The target is a DUF3310 domain-containing protein from Bacillaceae. The site in question is an almost entirely helical surface, where a strip of leucine, isoleucine, valine and tyrosine side chains is bordered by lysines and glutamates.

The target sequence: MNKPKHYDPHIDPIAYMKVNMSRGNYEGFLIGNVLKYITRYPKKNGLEDLKKAKDYIEKAIELYEEEEEGKGKQDNHHNWVCPRCKKSNSHKIPRGSIFTIFNCSYCSTPVMAKFK

The starting design, a 64-residue minibinder: NEPMADLPPQEQRIRRAKTIRLMIAIDKAGIKNTKSPEDRAMYKEALALAKQLLRLVQRMIAAN

Backbone model:
Amino acid sequence: MNKPKHYDPHIDPIAYMKVNMSRGNYEGFLIGNVLKYITRYPKKNGLEDLKKAKDYIEKAIELYEEEEEGKGKQDNHHNWVCPRCKKSNSHKIPRGSIFTIFNCSYCSTPVMAKFK
Amino acid sequence: NEPMADLPPQEQRIRRAKTIRLMIAIDKAGIKNTKSPEDRAMYKEALALAKQLLRLVQRMIAAN
């Protein structure tokens, strides 16, 4: 419904991690959280932790499905969704770059991308 | 030990597959050991999703 204050797109830390972490680090974050919550079942409310584990598995599935579908043949382009304004970006990867900083074309939010 | 982020994507996926198999083992143990019907149902859902994830990762390993 309506937000009680200015919508703050940088409050979504998982979207921010997806854009700013390397693919492998983001995968590790998702998978690590599955392990974290699934191993906490001795708590009195283990169902809530299992629901969180399920949510992280679903995010991991989404990530691999995105890779499998391919984003067309953009040999040297980085595709990403701005974690602040949520708009899709496609930026040319500088030749020979291991990592670079991109600014969102719409709101200038900086993100760091690693390409290896 | 080399950090995961420094490995080629193929090796990263192989390591992820091993971790997902651990998730599957944990889910199976949860199904077996929990007395709560609600928790058991959630473990079964997590197990199904983990198996789906494993198949996706294995396809990417096979596709290179």

The binder lays two helices on this site. The first runs along target residues E27, I31, V34, L35 and I38, and the second follows the stretch from the target's L47 to its E68. Every structure and every effect described here is computed rather than measured. Each variant is made from the current lead, meaning the best design so far, and is compared with it.

The variant with M to W at position 42 is set against the starting design, and its predicted binding is inferior. M42, on the binder's second helix, lies against the target's L47, L50 and K51. With tryptophan there, the binder cannot be placed reliably, so there are no new contacts to read. A flexible methionine can probably follow this surface in a way that a broad, rigid indole cannot. The starting design remains the current lead.

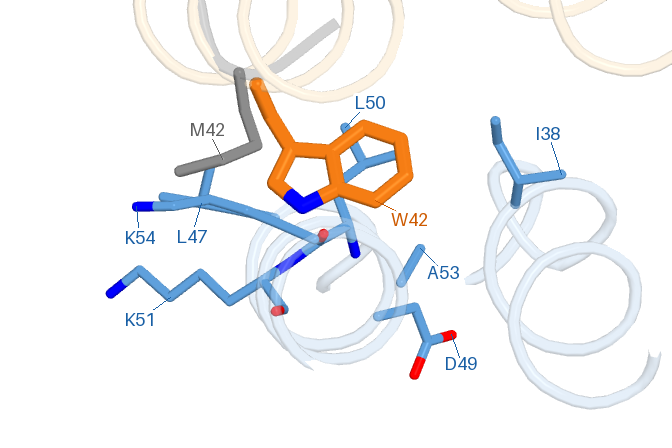
M to W at position 42, laid onto the earlier pose, with the old side chain in gray, the new one in orange and target residues, including L47, L50 and K51, in blue. The close-ups each come from a single predicted structure, whose polar contacts are dashed; the text follows the consensus of the predictions, so the two can differ.

Should Q be changed to K at position 52, recognition of the target is predicted to improve. The glutamine, also on the second helix, rests on the target's I61. Lysine keeps that contact and adds a salt bridge to the target's E65. Its methylene chain suits a hydrophobic neighbour and its amine suits an acidic one, which is the likely source of the gain. This variant becomes the current lead, and K52 is carried forward.

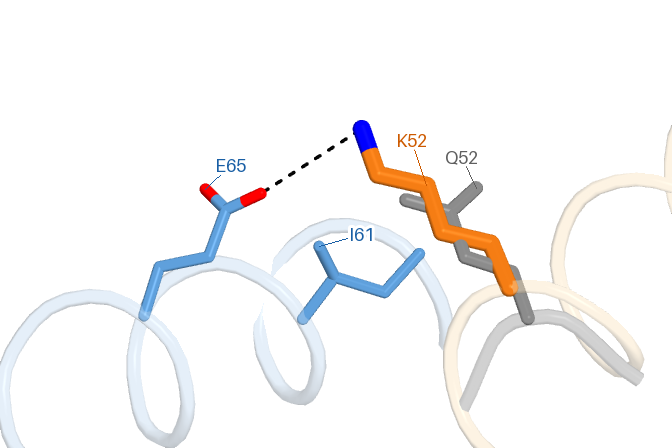
Q to K at position 52, with target residues I61 and E65.

With L to V at position 53, interaction with the target is expected to be strongly disfavoured. The binder's L53 sits against A60, I61 and Y64 of the target, whereas the valine variant has no dependable modelled arrangement. Valine is still hydrophobic, but it is shorter and branches next to the backbone. I suspect it fails to reach into the space over the small target alanine.

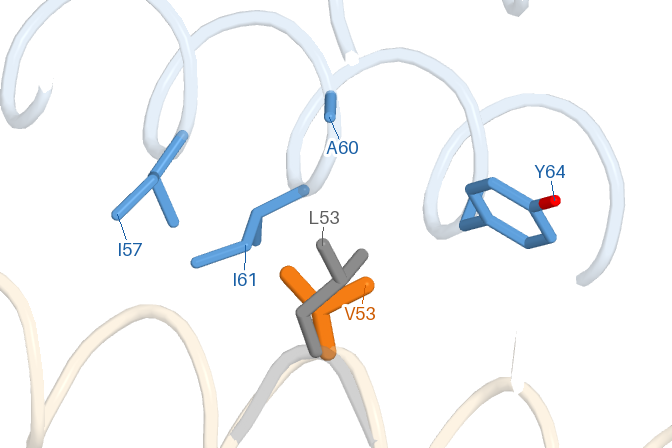
L to V at position 53, laid onto the earlier pose beside target residues I57, A60, I61 and Y64.

Change L to K at position 49, and the binder is now predicted to bind far less readily. L49, midway along the second helix, touches the target's K54, I57, E58 and I61. One might expect a lysine to pair with that glutamate, but no trustworthy complex emerges. The probable difficulty is that it brings a charge up against two isoleucines, with a target lysine close by.

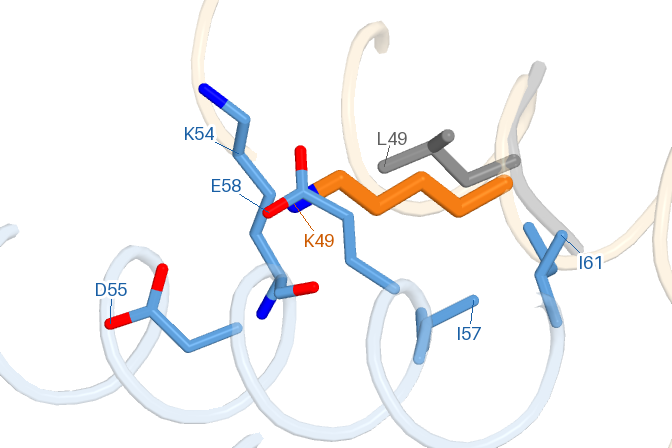
L to K at position 49, laid onto the earlier pose among target residues K54, I57, E58 and I61.

Consider L to E at position 56, which greatly worsens predicted binding. The binder's L56 lies across the target's I61, Y64 and E65, and where a glutamate would settle is uncertain. It presumably gives up hydrophobic cover of the isoleucine and the aromatic ring, and it may also be repelled by the target's E65 and E68.

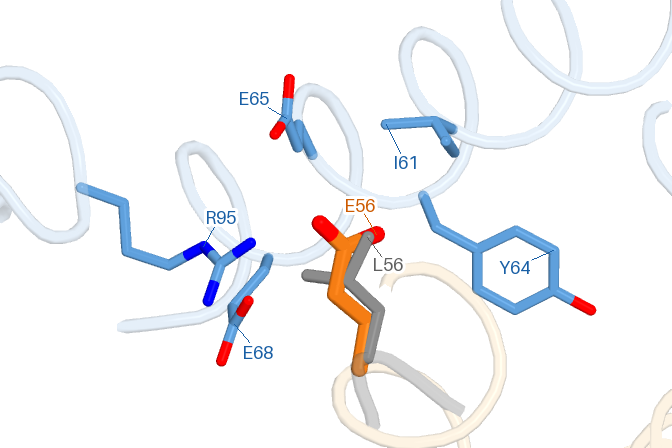
L to E at position 56, laid onto the earlier pose near target residues I61, Y64, E65 and E68.

When the variant with L to Y at position 22 is compared with the current lead, its computed binding is about the same. L22, on the binder's first helix, touches the target's L35, and tyrosine does likewise. The binder's M23 also picks up a contact with that leucine, to no evident benefit. The position seems to have room for a ring without rewarding it, and the change is not kept.

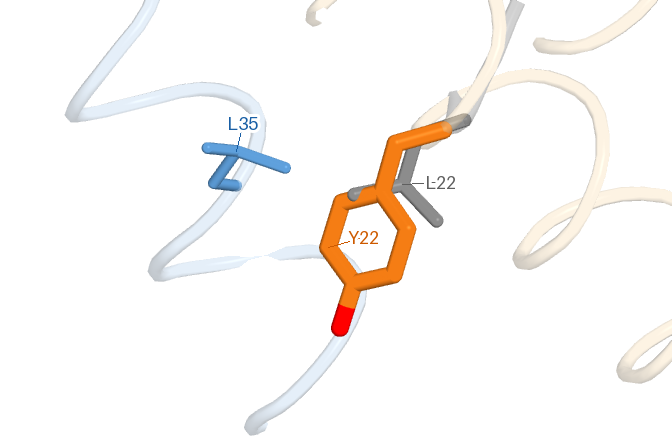
L to Y at position 22, with target residue L35.

Should L be changed to E at position 49, recognition is expected to deteriorate sharply. A glutamate could in principle pair with the target's K54, but the prediction finds no convincing way to seat this variant. Both signs of charge fare badly here, which suggests that the main cost is losing leucine's nonpolar contact with the target's I57 and I61.

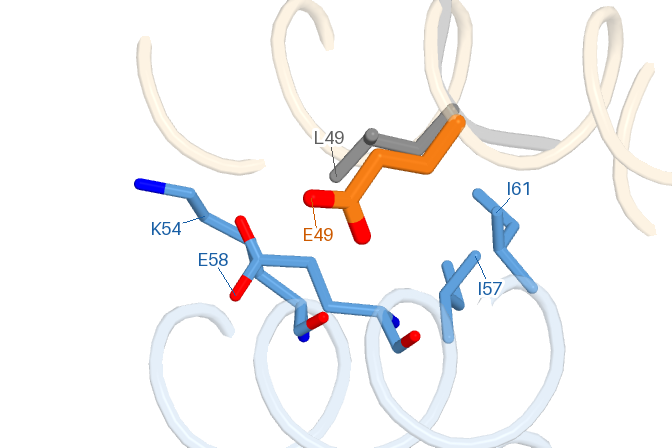
L to E at position 49, laid onto the earlier pose with target residues K54, I57, E58 and I61.

With L to K at position 56, the modelled interaction is heavily disfavoured. Lysine ought to complement the target's E65 and E68, yet the binder's placement becomes unreliable, just as it does with glutamate. Repulsion from those acids therefore cannot explain both results. More likely, the target's I61 and Y64 need the hydrophobic partner that leucine provides.

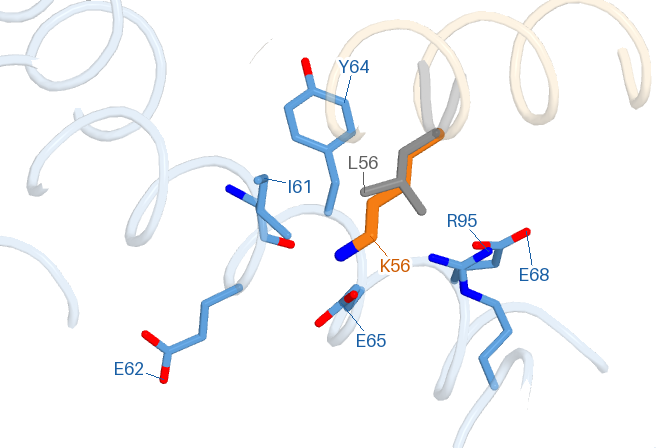
L to K at position 56, laid onto the earlier pose near target residues I61, Y64, E65 and E68.

Make the change of M to W at position 42 again, this time with K52 present, and the binder is predicted to bind less readily than the current lead. Methionine's contacts with the target's L47, L50 and K51 again give way to an ill-defined complex. The added salt bridge, nearly three helical turns away, apparently does not make the indole any easier to accommodate.

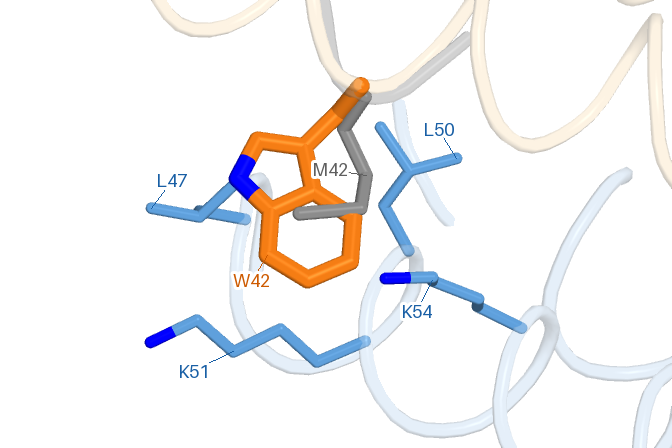
M to W at position 42, with target residues L47, L50, K51 and K54.

Consider L to A at position 53, which makes computed binding much worse and leaves the binder's position in doubt. Alanine is an excellent helix former, so valine's lower helix propensity is unlikely to be the whole story at this position. Both replacements are shorter than leucine, and the simplest reading is that neither fills the space against the target's A60, I61 and Y64.

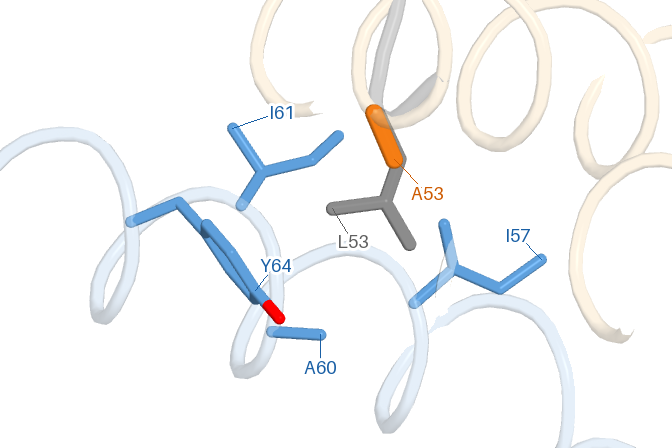
L to A at position 53, laid onto the earlier pose beside target residues I57, A60, I61 and Y64.

Set against the current lead, the variant with R to Y at position 59 is inferior in predicted binding. R59, near the end of the binder's second helix, forms a salt bridge with the target's E68. The tyrosine's contacts cannot be assigned with confidence, but a neutral phenol cannot supply that ion pair, and this plausibly accounts for the loss.

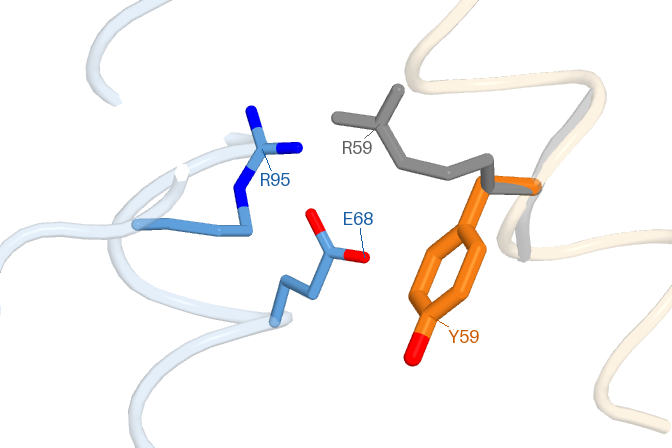
R to Y at position 59, laid onto the earlier pose with target residues E68 and R95.

Should E be changed to F at position 38, predicted recognition deteriorates severely. E38, early in the binder's second helix, leans on the target's L47, so a hydrophobic ring might look a reasonable match. No reliable arrangement is obtained, however, and the old contact does not explain so large an effect. The ring may be too bulky, or the negative charge may be useful near the target's K51, but both are guesses.

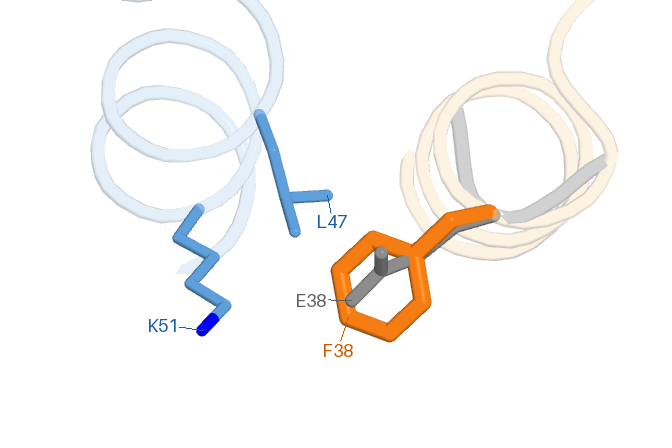
E to F at position 38, laid onto the earlier pose with target residues L47 and K51.

With L to Q at position 49, interaction is predicted to be strongly disfavoured, and the geometry of the complex is again unresolved. Glutamine is neutral and comfortable in a helix, so charge alone cannot be the trouble at this position. Even an amide appears to be a poor substitute for leucine against the target's I57 and I61.

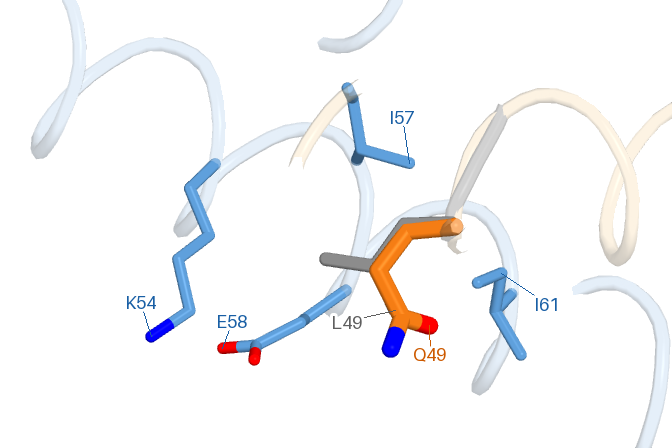
L to Q at position 49, laid onto the earlier pose among target residues K54, I57, E58 and I61.

Change L to I at position 49, and the binder is expected to engage the target far less readily. Isoleucine matches leucine in size and hydrophobicity, yet it too yields no credible placement. Its branch lies one carbon nearer the backbone, which alters its outline and restricts its conformations in a helix. Taken with lysine, glutamate and glutamine, this implies that the surface around the target's I57 and I61 selects for leucine's shape as well as its nonpolar character.

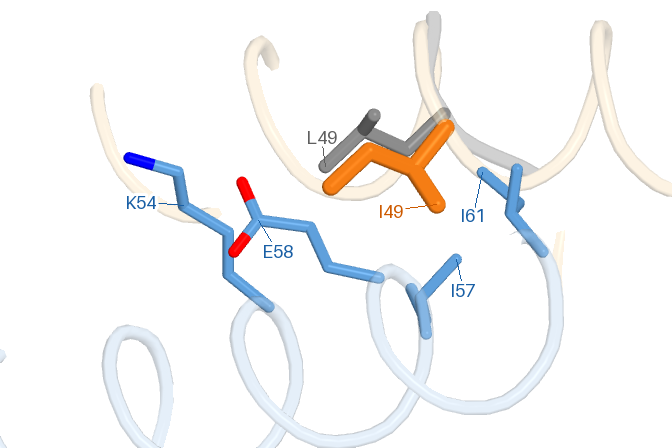
L to I at position 49, laid onto the earlier pose with target residues K54, I57, E58 and I61.

Consider L to T at position 56, which worsens predicted binding, though less than either charged replacement does. The new contacts are uncertain, but threonine is probably too short and polar to cover the target's I61 and Y64 as leucine does. Its milder penalty would make sense if it loses packing without the further cost of burying a charge.

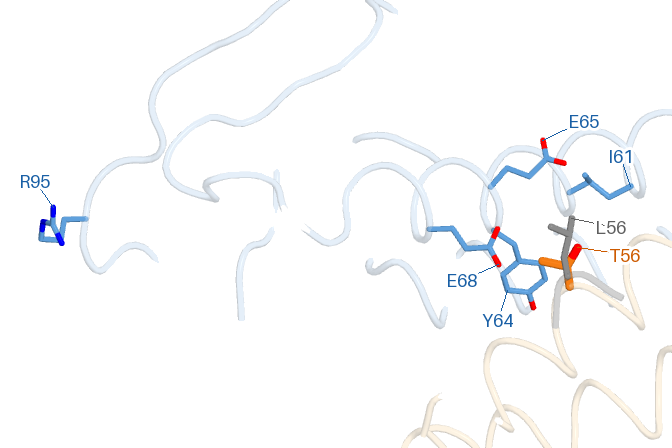
L to T at position 56, with target residues including I61, Y64, E65 and E68.

The variant with D to M at position 39 is set against the current lead, and its computed binding is superior. The aspartate, early in the second helix, only grazes the target's L47 and L50. Methionine settles onto the target's G46 and L47, although elsewhere the binder's L22 loses touch with the target's L35. Glycine leaves an open patch on a helix, and a long nonpolar side chain probably covers that patch and the adjacent leucine better than a short carboxylate can. M39 joins K52 in the current lead.

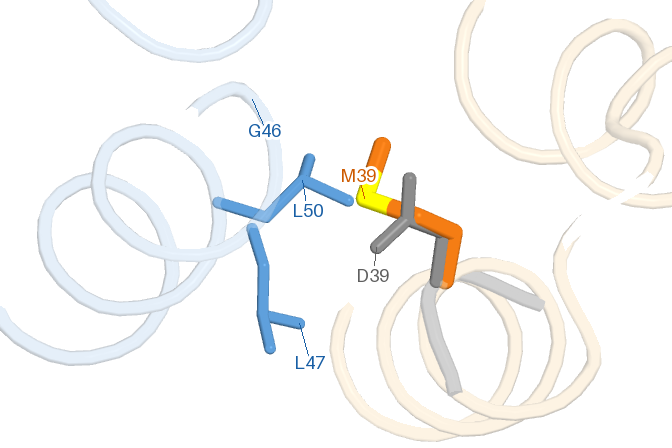
D to M at position 39, with target residues G46, L47 and L50.

Should A be changed to L at position 46, recognition is predicted to improve greatly. The alanine, on the second helix, makes only a glancing contact with the target's I57, whereas leucine reaches the target's L50, A53 and K54. It seems to fill a vacancy over a small target alanine, much as the binder's L53 does. On the first helix, binder residues R16, L22 and M23 gain contacts with the target's I31, L35 and I38 respectively, while on the second, L49 gives up the target's K54. Some of the benefit may therefore come from the whole binder sitting more snugly. The change is kept.

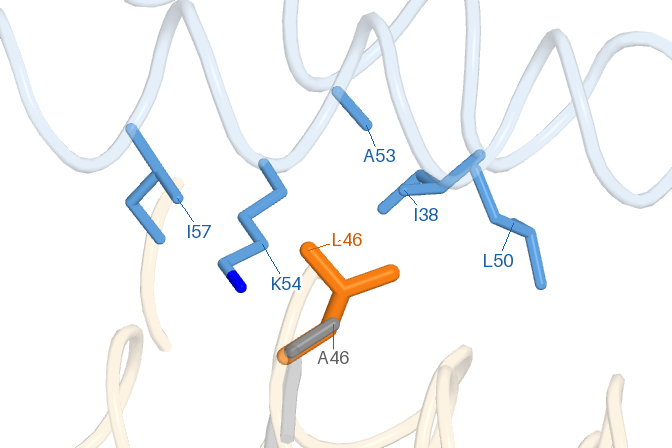
A to L at position 46, with target residues I38, L50, A53, K54 and I57.

The best design overall combines D to M at position 39, A to L at position 46 and Q to K at position 52. Its interface is modelled with confidence, and its predicted binding is far better than that of the starting design.

Its sequence: NEPMADLPPQEQRIRRAKTIRLMIAIDKAGIKNTKSPEMRAMYKELLALAKKLLRLVQRMIAAN

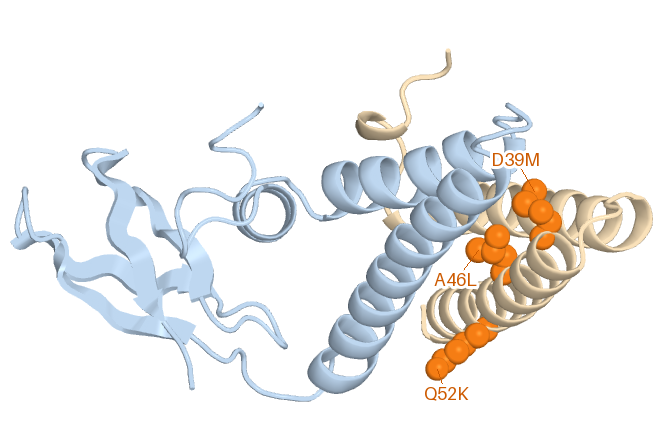
The whole final complex, with the target in pale blue, the binder in pale orange and the side chains that differ from the start as orange spheres.

What the predictions favour against this target is a continuous hydrophobic ridge on the binder's second helix. Flexible methionines at positions 39 and 42 suit the surface around the target's L47 and L50, and leucines at 46, 49, 53 and 56 follow the target helix from L50 to Y64. Opposite the target's A53 and A60, binder positions 46 and 53 do best with leucine's reach. The first helix adds T19, L22, M23 and I26 over the target's patch from I31 to I38, although only position 22 is varied there, and it tolerates tyrosine.

Charge is favoured along the border of the ridge, where the binder's K52 and R59 meet the target's E65 and E68. Binder residues R13, R16 and E45 also pair with the target's E67, E27 and K54 respectively, but their contributions are untested. The predictions argue against polar or charged side chains at binder positions 49 and 56, even with an opposite charge nearby. They also disfavour isoleucine at 49, shorter side chains at 53, and the aromatic replacements tried at 38, 42 and 59.